User: The target is the Tlp homolog protein from Bacillota: MKNKPDDRTNNVDRIQHNITNNIKNINLAEEMIKKTDDEKTKKTLIEKNKRRKNSLNSMKAEIKDEAIDKKNGYQ

The starting antibody Fv, numbered sequentially along each chain, is: VH: QVQLQESGPGLVKPSETLSLTCTVSGFSISGSFWHWVRQAPGKGLEWLGVIFGGGSALYNTPFTSRLTISVDTSKNQFSLKLSSVTAADTAVYYCAREEMFSLQHWGQGTLVTVSS VL: EIVLTQSPDFQSVTPKEKVTITCRASQSVHLMLHWYQQKPDQSPKLLIKHASVLQSGIPSRFSGSGSGTDFTLTINSLEAEDAATYYCQQDDFSSSTFGQGTKLEIK

A model of the two together, with the target as the first chain:
Amino acid sequence: MKNKPDDRTNNVDRIQHNITNNIKNINLAEEMIKKTDDEKTKKTLIEKNKRRKNSLNSMKAEIKDEAIDKKNGYQ
Amino acid sequence: QVQLQESGPGLVKPSETLSLTCTVSGFSISGSFWHWVRQAPGKGLEWLGVIFGGGSALYNTPFTSRLTISVDTSKNQFSLKLSSVTAADTAVYYCAREEMFSLQHWGQGTLVTVSS
Amino acid sequence: EIVLTQSPDFQSVTPKEKVTITCRASQSVHLMLHWYQQKPDQSPKLLIKHASVLQSGIPSRFSGSGSGTDFTLTINSLEAEDAATYYCQQDDFSSSTFGQGTKLEIK
Repeated sequence: MKNKPDDRTNNVDRIQHNITNNIKNINLAEEMIKKTDDEKTKKTLIEKNKRRKNSLNSMKAEIKDEAIDKKNGYQ
Repeated sequence: QVQLQESGPGLVKPSETLSLTCTVSGFSISGSFWHWVRQAPGKGLEWLGVIFGGGSALYNTPFTSRLTISVDTSKNQFSLKLSSVTAADTAVYYCAREEMFSLQHWGQGTLVTVSS
Repeated sequence: EIVLTQSPDFQSVTPKEKVTITCRASQSVHLMLHWYQQKPDQSPKLLIKHASVLQSGIPSRFSGSGSGTDFTLTINSLEAEDAATYYCQQDDFSSSTFGQGTKLEIK
């Protein structure tokens, strides 16, 4: 993979990989939250997972913008 | 907690526009992805489209010329309009909230019949 | 467009036995494959997300496996209340599709 090509396909692939990794981390943290009895630790994990879910939405929105451009071409 | 409820006319005439609203409670609409899914009687689930709660919509390819999904943030609602309907558009229509790419919360569904 | 093909379309099974339902995607969907249960006159209910992650509140007799194109939903020790139609669903970041469904009846 060439560093810094101005190629949207590479950027989309990178975002999709980040999405997959983020999902794995969220699911692992959800399991830790279920097993944790300490309220401070549980609250910290929940807050960190909330930030991960927000990042996930941002990544999805970026990929979605290219699909929307195709729809607007038919209007 | 998060609740979704579909509303709108249960009967629509052929060639007219089917219009439904999903009212969301327990969560702000602007923070999520919101879907419409339908199911013809005795048939499987069919994805129609999705909208991000402050952005544009994305539609399943067969519906791109007929389907509009929109958001009204002041009412915490999102809506579906499907134009030029035929009997093939008779279905139960569901709204759903996405979390992490899966549809975790569903409305109860509303039957829309397309008939003269 | 990604097509999801479920197998079987219909199965009649005995309580307490193991049930396996498959979903095959026409292209890789990585982990973005989810399973839903739908009982008559009810909305679909999420069972399994991301191929293998059990949704909160779902009995542990349900499990999911697979990645890429081949996915399996398993019900260990089937219960009578598991009679339903099961759907797989994918999200390829720009669209979504459902499998055609698998109807499960209990004998």

Advisor: Every structure and outcome here is a computed view of the interface, not a laboratory measurement.

User: Should I expect VH Y59E/M100W to boost binding?

Advisor: No, expect a decline. VH M100 in CDR-H3 nestles against target I26, K53 and L56, while VH Y59 in CDR-H2 only grazes target K71. The variant cannot be placed reliably. Tryptophan may be too bulky here, although either mutation could be responsible.

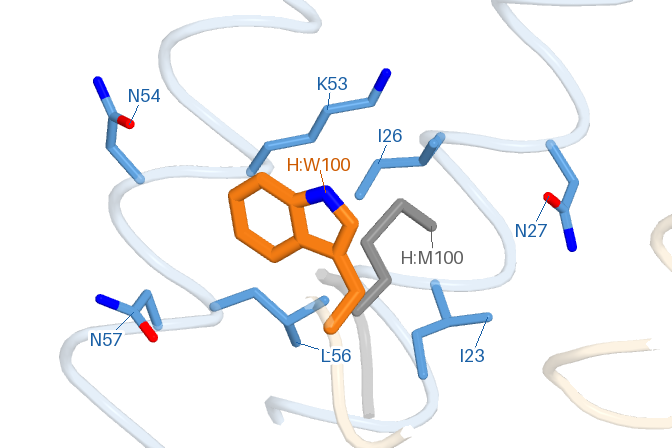
VH M100W is shown near target I26, K53 and L56, with the old side chain grey, the new one orange and target residues blue. These views use one predicted model apiece and draw its polar contacts as dashes; the text counts only contacts that most of the models share.

User: Will the target be bound less tightly after VH G31Y/VL D92N?

Advisor: No, about equally tightly, by prediction. In CDR-H1, the backbone hydrogen bond from VH G31 to target N57 gives way to a faint touch. VL 92 in CDR-L3 only brushes target Q16 as either residue. The starting design remains the template, the best so far.

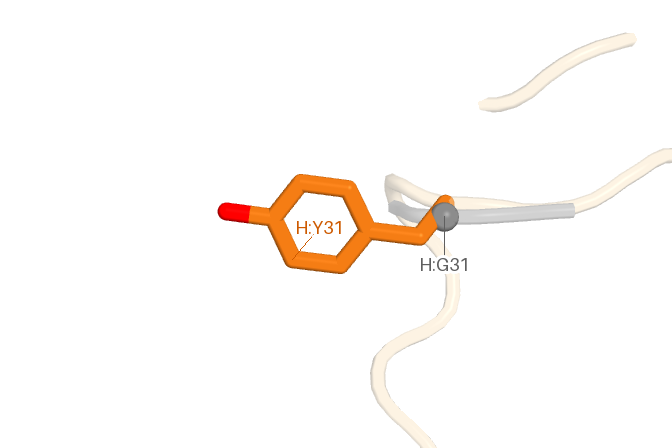
VH G31Y is shown with no target residue close enough to draw.

User: Is complex formation favoured or disfavoured by VH F33V/VL F93N?

Advisor: Disfavoured, in the prediction. VH F33 in CDR-H1 lies against target N57, K60, A61 and K64, and VL F93 in CDR-L3 covers target Q16, I19 and I63. With both rings gone, no dependable arrangement emerges. Lost hydrophobic packing is a plausible cause, but the two effects cannot be separated.

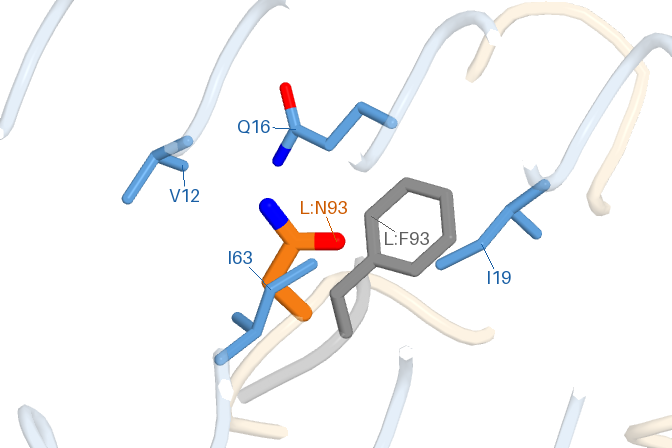
VL F93N is overlaid on the template's pose beside target Q16, I19 and I63.

User: Should I expect a boost from VH S32T/L58K?

Advisor: Yes, a boost is predicted, and this becomes the template. In CDR-H1, VH S32 has no consistent contact, whereas threonine just reaches target N57. In CDR-H2, VH L58 rests on target K64 and A67, and lysine keeps only the K64 contact. These small shifts do not explain the gain.

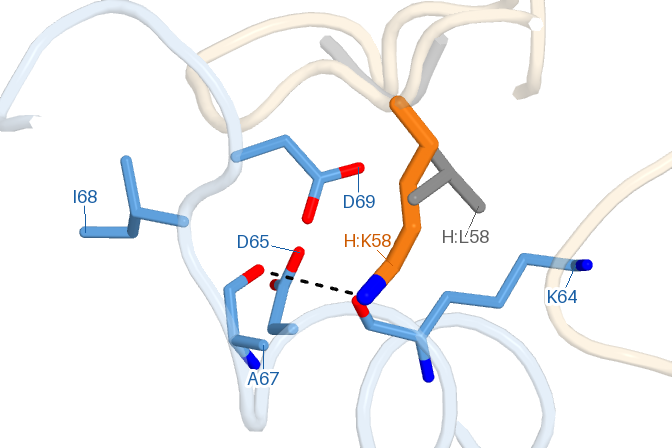
VH L58K is shown with target K64, D65, A67 and I68.

User: Will the target be held less tightly after VH F101Q?

Advisor: Yes, less tightly, according to the prediction. VH F101 in CDR-H3 sits among target I19, I23, L56 and K60, but glutamine retains only K60. VL L31 gains contact with target K24, which does not compensate. A polar amide seems a poor substitute for a ring on this hydrophobic patch.

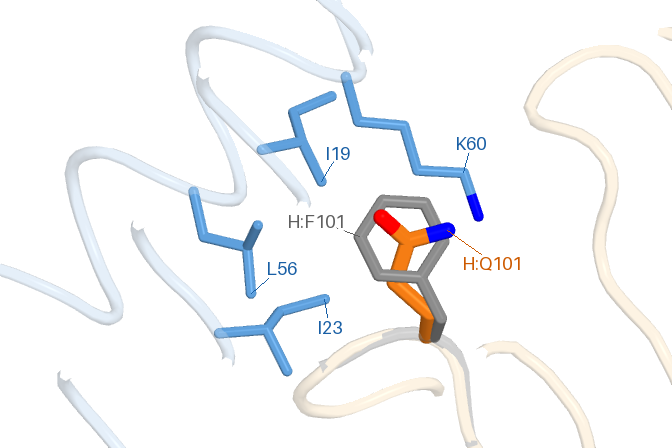
VH F101Q is shown with target I19, I23, L56 and K60.

User: Does VH M100E/VL F93Y favour or disfavour the complex?

Advisor: Neither; predicted formation is essentially unaffected, so the template stays. VH E100 keeps methionine's contacts with target I26 and L56 and adds packing and a salt bridge with target K53. VL Y93 covers target Q16, I19 and I63 as phenylalanine does. The cost of partly burying a charge may cancel the new bridge's benefit.

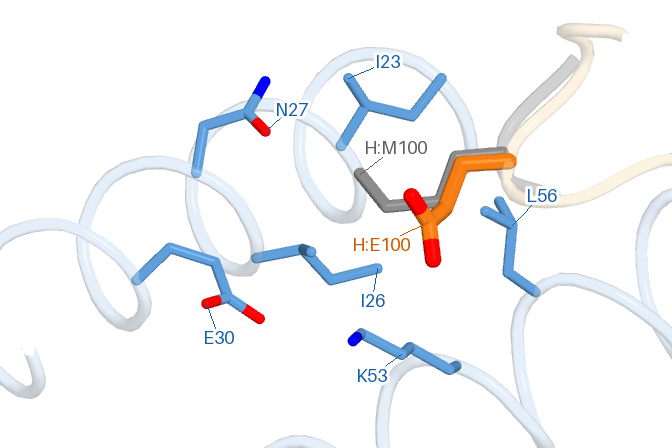
VH M100E is shown with target I26, K53 and L56.

User: Should I expect VH T32D/VL K49N to improve binding?

Advisor: No, expect a large decline. VL K49, a framework residue, forms a salt bridge with target E30, while VH T32 merely skims target N57. The variant has no trustworthy placement. Neutral asparagine cannot preserve that charge pair, which may matter, though the new aspartate could also contribute.

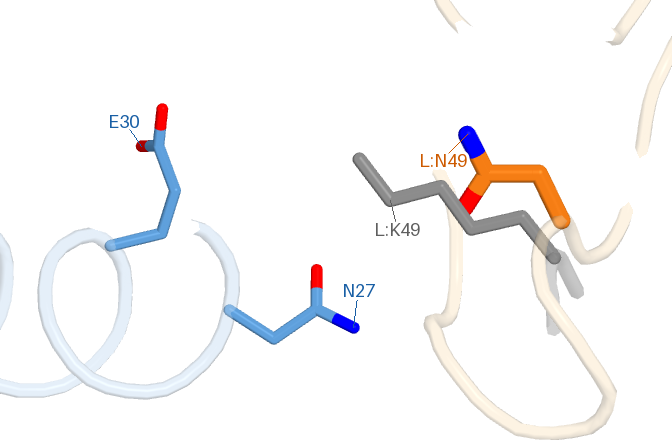
VL K49N is shown with target N27 and E30.

User: Will binding be looser after VH E98Y/F101E?

Advisor: Yes, it is predicted to be far looser. In CDR-H3, VH E98 packs against target K60 and pairs with its charge, and VH F101 covers target I19, I23, L56 and K60. No reliable complex emerges for the variant. Removing a salt bridge while putting charge on a hydrophobic patch is probably costly, but this step cannot apportion the loss.

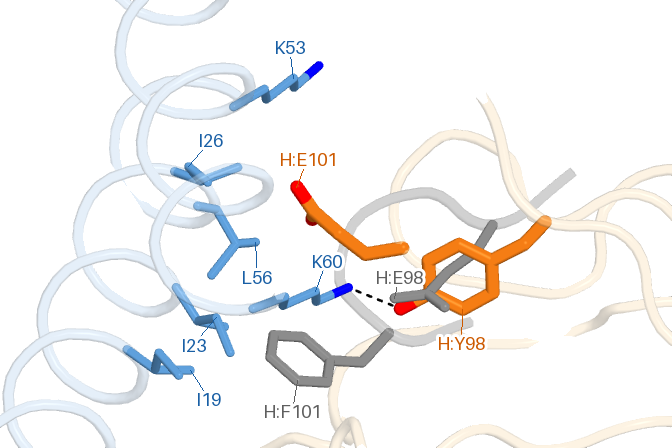
VH E98Y/F101E is shown with target I19, I23, L56 and K60.

User: Is complex formation favoured or disfavoured by VH K58D?

Advisor: Disfavoured, as modelled. VH K58 lies along target K64, and with aspartate the binding arrangement becomes uncertain. Target D65 and D69 are nearby, so repulsion between acidic side chains is a reasonable inference.

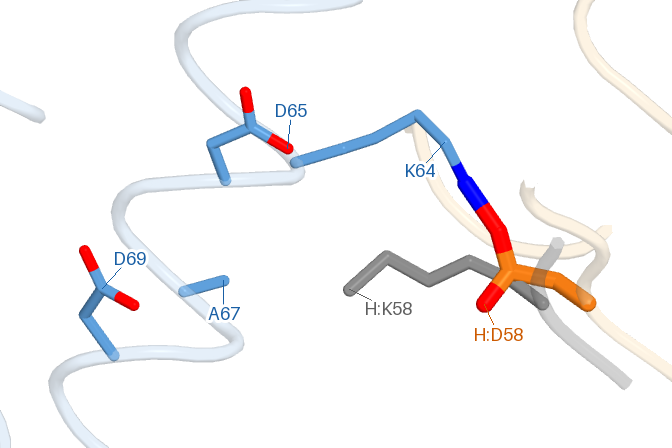
VH K58D is shown with target K64, D65 and D69.

User: Should I expect VH K58A/VL M32L to boost binding?

Advisor: No, expect little change, and the template stays. VH A58 still meets target K64 and also touches I68. In CDR-L1, VL M32 presses on target I23, which leucine hardly reaches, while VL L31 gains contacts with target T20 and K24. Lysine thus appears dispensable at VH 58, unless the two mutations offset each other.

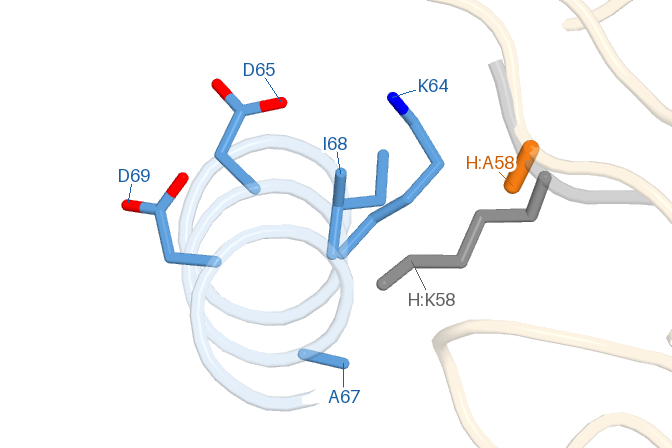
VH K58A is shown with target K64, D65 and I68.

User: Will the target be bound less tightly after VL M32R?

Advisor: No, more tightly in the prediction, making this the new template. Methionine's packing against target I23 is exchanged for a hydrogen bond from arginine to target Q16. VL H30 also settles against Q16, and VL L31 against target T20 and K24, although VH E98 loses its packing with target K60. Arginine's long reach and polar tip may help seat CDR-L1 on the helix.

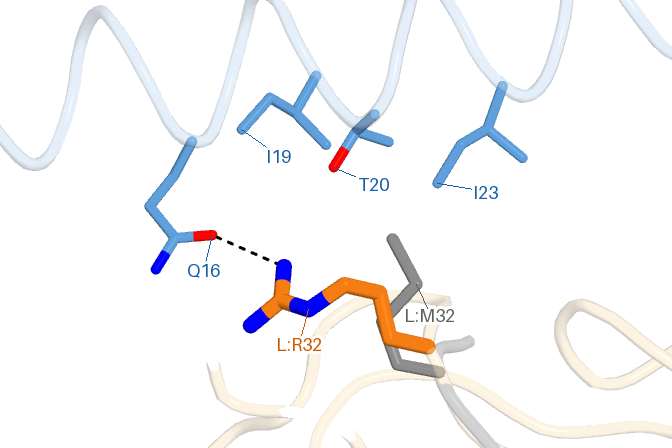
VL M32R is shown with target Q16, I19, T20 and I23.

User: Is the complex favoured or disfavoured by VL F93Q?

Advisor: Disfavoured, by prediction. The ring spans target Q16, I19 and I63, whereas glutamine only grazes Q16. VL R32 picks up target I19 and I23, and VH E98 regains packing with target K60, without making up the loss. Since tyrosine is tolerated in an earlier paired step, an aromatic ring seems to be what suits this position.

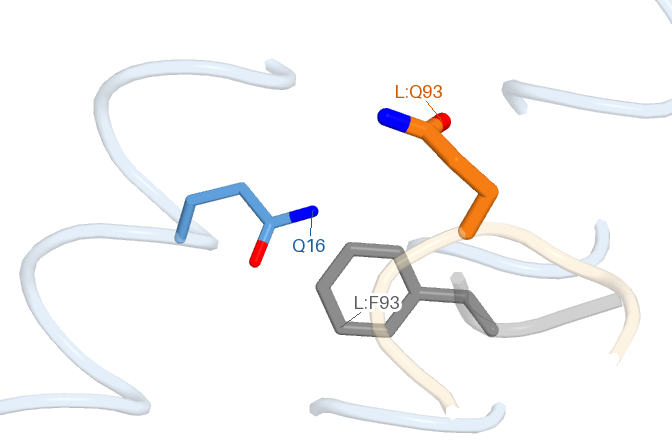
VL F93Q is shown near target Q16, with the template overlaid on the variant's pose.

User: Should I expect stronger binding from VH T32Y/E98G?

Advisor: No, expect a steep decline. VH T32 lightly touches target N57, VH E98 forms a salt bridge with target K60, and the variant cannot be positioned with confidence. Glycine removes that charge and may loosen CDR-H3, while tyrosine may crowd CDR-H1. Both steps replacing VH E98 fare much worse, but so do both replacing VH T32, so neither position is isolated.

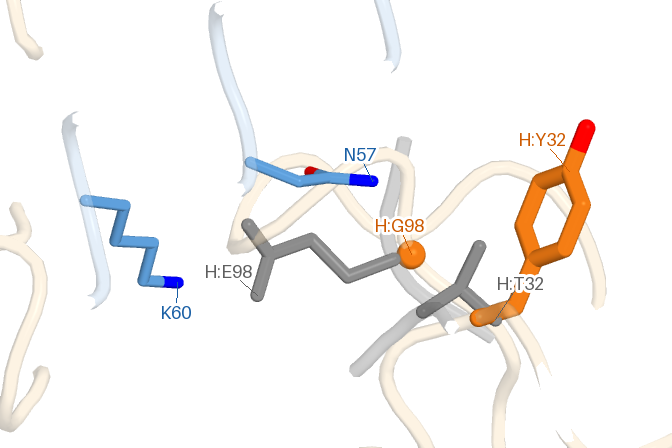
VH T32Y/E98G is overlaid on the template's pose beside target N57 and K60.

User: Will the target be held less tightly after VH G31D/G53N?

Advisor: No, tighter binding is predicted, and this becomes the template. VH D31 keeps glycine's backbone hydrogen bond to target N57, and VH 53 in CDR-H2 has no stable contact before or after. The gains lie elsewhere: VH F52 now rests on target K60 and K64, and VH E98 packs against K60 again. The effect may be indirect, through loop shape, and neither mutation can be credited alone.

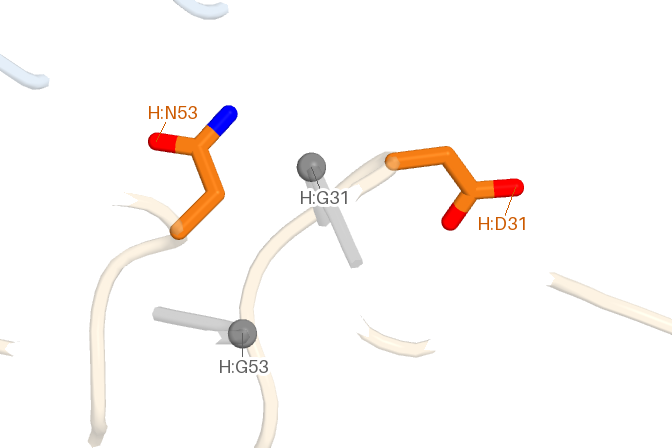
VH G31D/G53N is shown with no target residue close enough to draw.

User: Is complex formation favoured or disfavoured by VH F52V?

Advisor: Disfavoured, as computed. VH F52 in CDR-H2 lies across target K60, A61 and K64, while valine scarcely reaches K64. Also lost are the salt bridge from VH K58 to target D65, the hydrogen bond from VL H30 to target Q16, and the contact of VL S94 with target I68. The broad ring probably suits the lysines' hydrocarbon stems and steadies the wider interface.

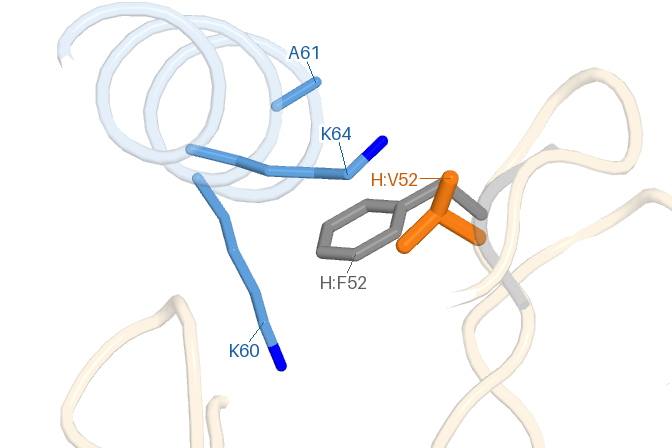
VH F52V is shown with target K60, A61 and K64.

User: Which design ranks best overall?

Advisor: The one carrying VH G31D/S32T/G53N/L58K and VL M32R. It is predicted to be far better than the start, with a confidently modelled interface: VH: QVQLQESGPGLVKPSETLSLTCTVSGFSISDTFWHWVRQAPGKGLEWLGVIFNGGSAKYNTPFTSRLTISVDTSKNQFSLKLSSVTAADTAVYYCAREEMFSLQHWGQGTLVTVSS VL: EIVLTQSPDFQSVTPKEKVTITCRASQSVHLRLHWYQQKPDQSPKLLIKHASVLQSGIPSRFSGSGSGTDFTLTINSLEAEDAATYYCQQDDFSSSTFGQGTKLEIK

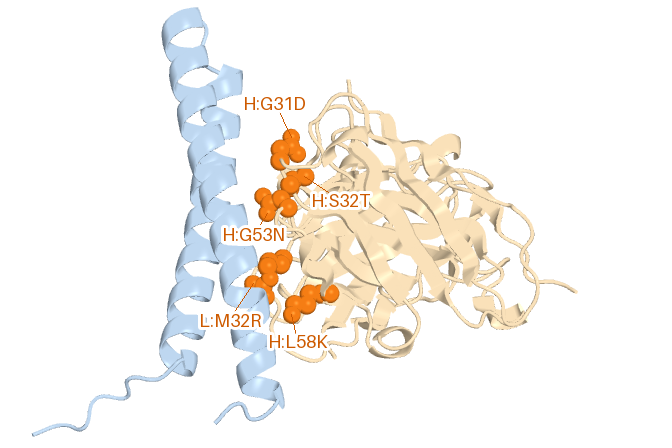
The whole final complex is shown with the target pale blue, the binder pale orange and the side chains that differ from the start as orange spheres.

User: What does this target want from a binder?

Advisor: The predictions favour aromatic rings against its helices: VH F101 on target I19, I23 and L56, VL F93 on target I19 and I63, and VH F52 on target K60 and K64. Each is supported by a single mutation.

Around them, the modelled interface pairs opposite charges: VH E98 and VL D91 with target K60, VH E99 with target K53, VL K49 with target E30, and VH K58 with target D65, though each pair's worth is less certain. Arginine is favoured at VL 32, reaching target Q16. VH S32T/L58K and VH G31D/G53N are supported only as pairs.

The predictions argue against small or polar aliphatic replacements for the three rings, and against aspartate at VH 58. More tentatively, from paired mutations, they discourage losing VH E98 or VL K49, tryptophan at VH 100, and aspartate or tyrosine at VH 32.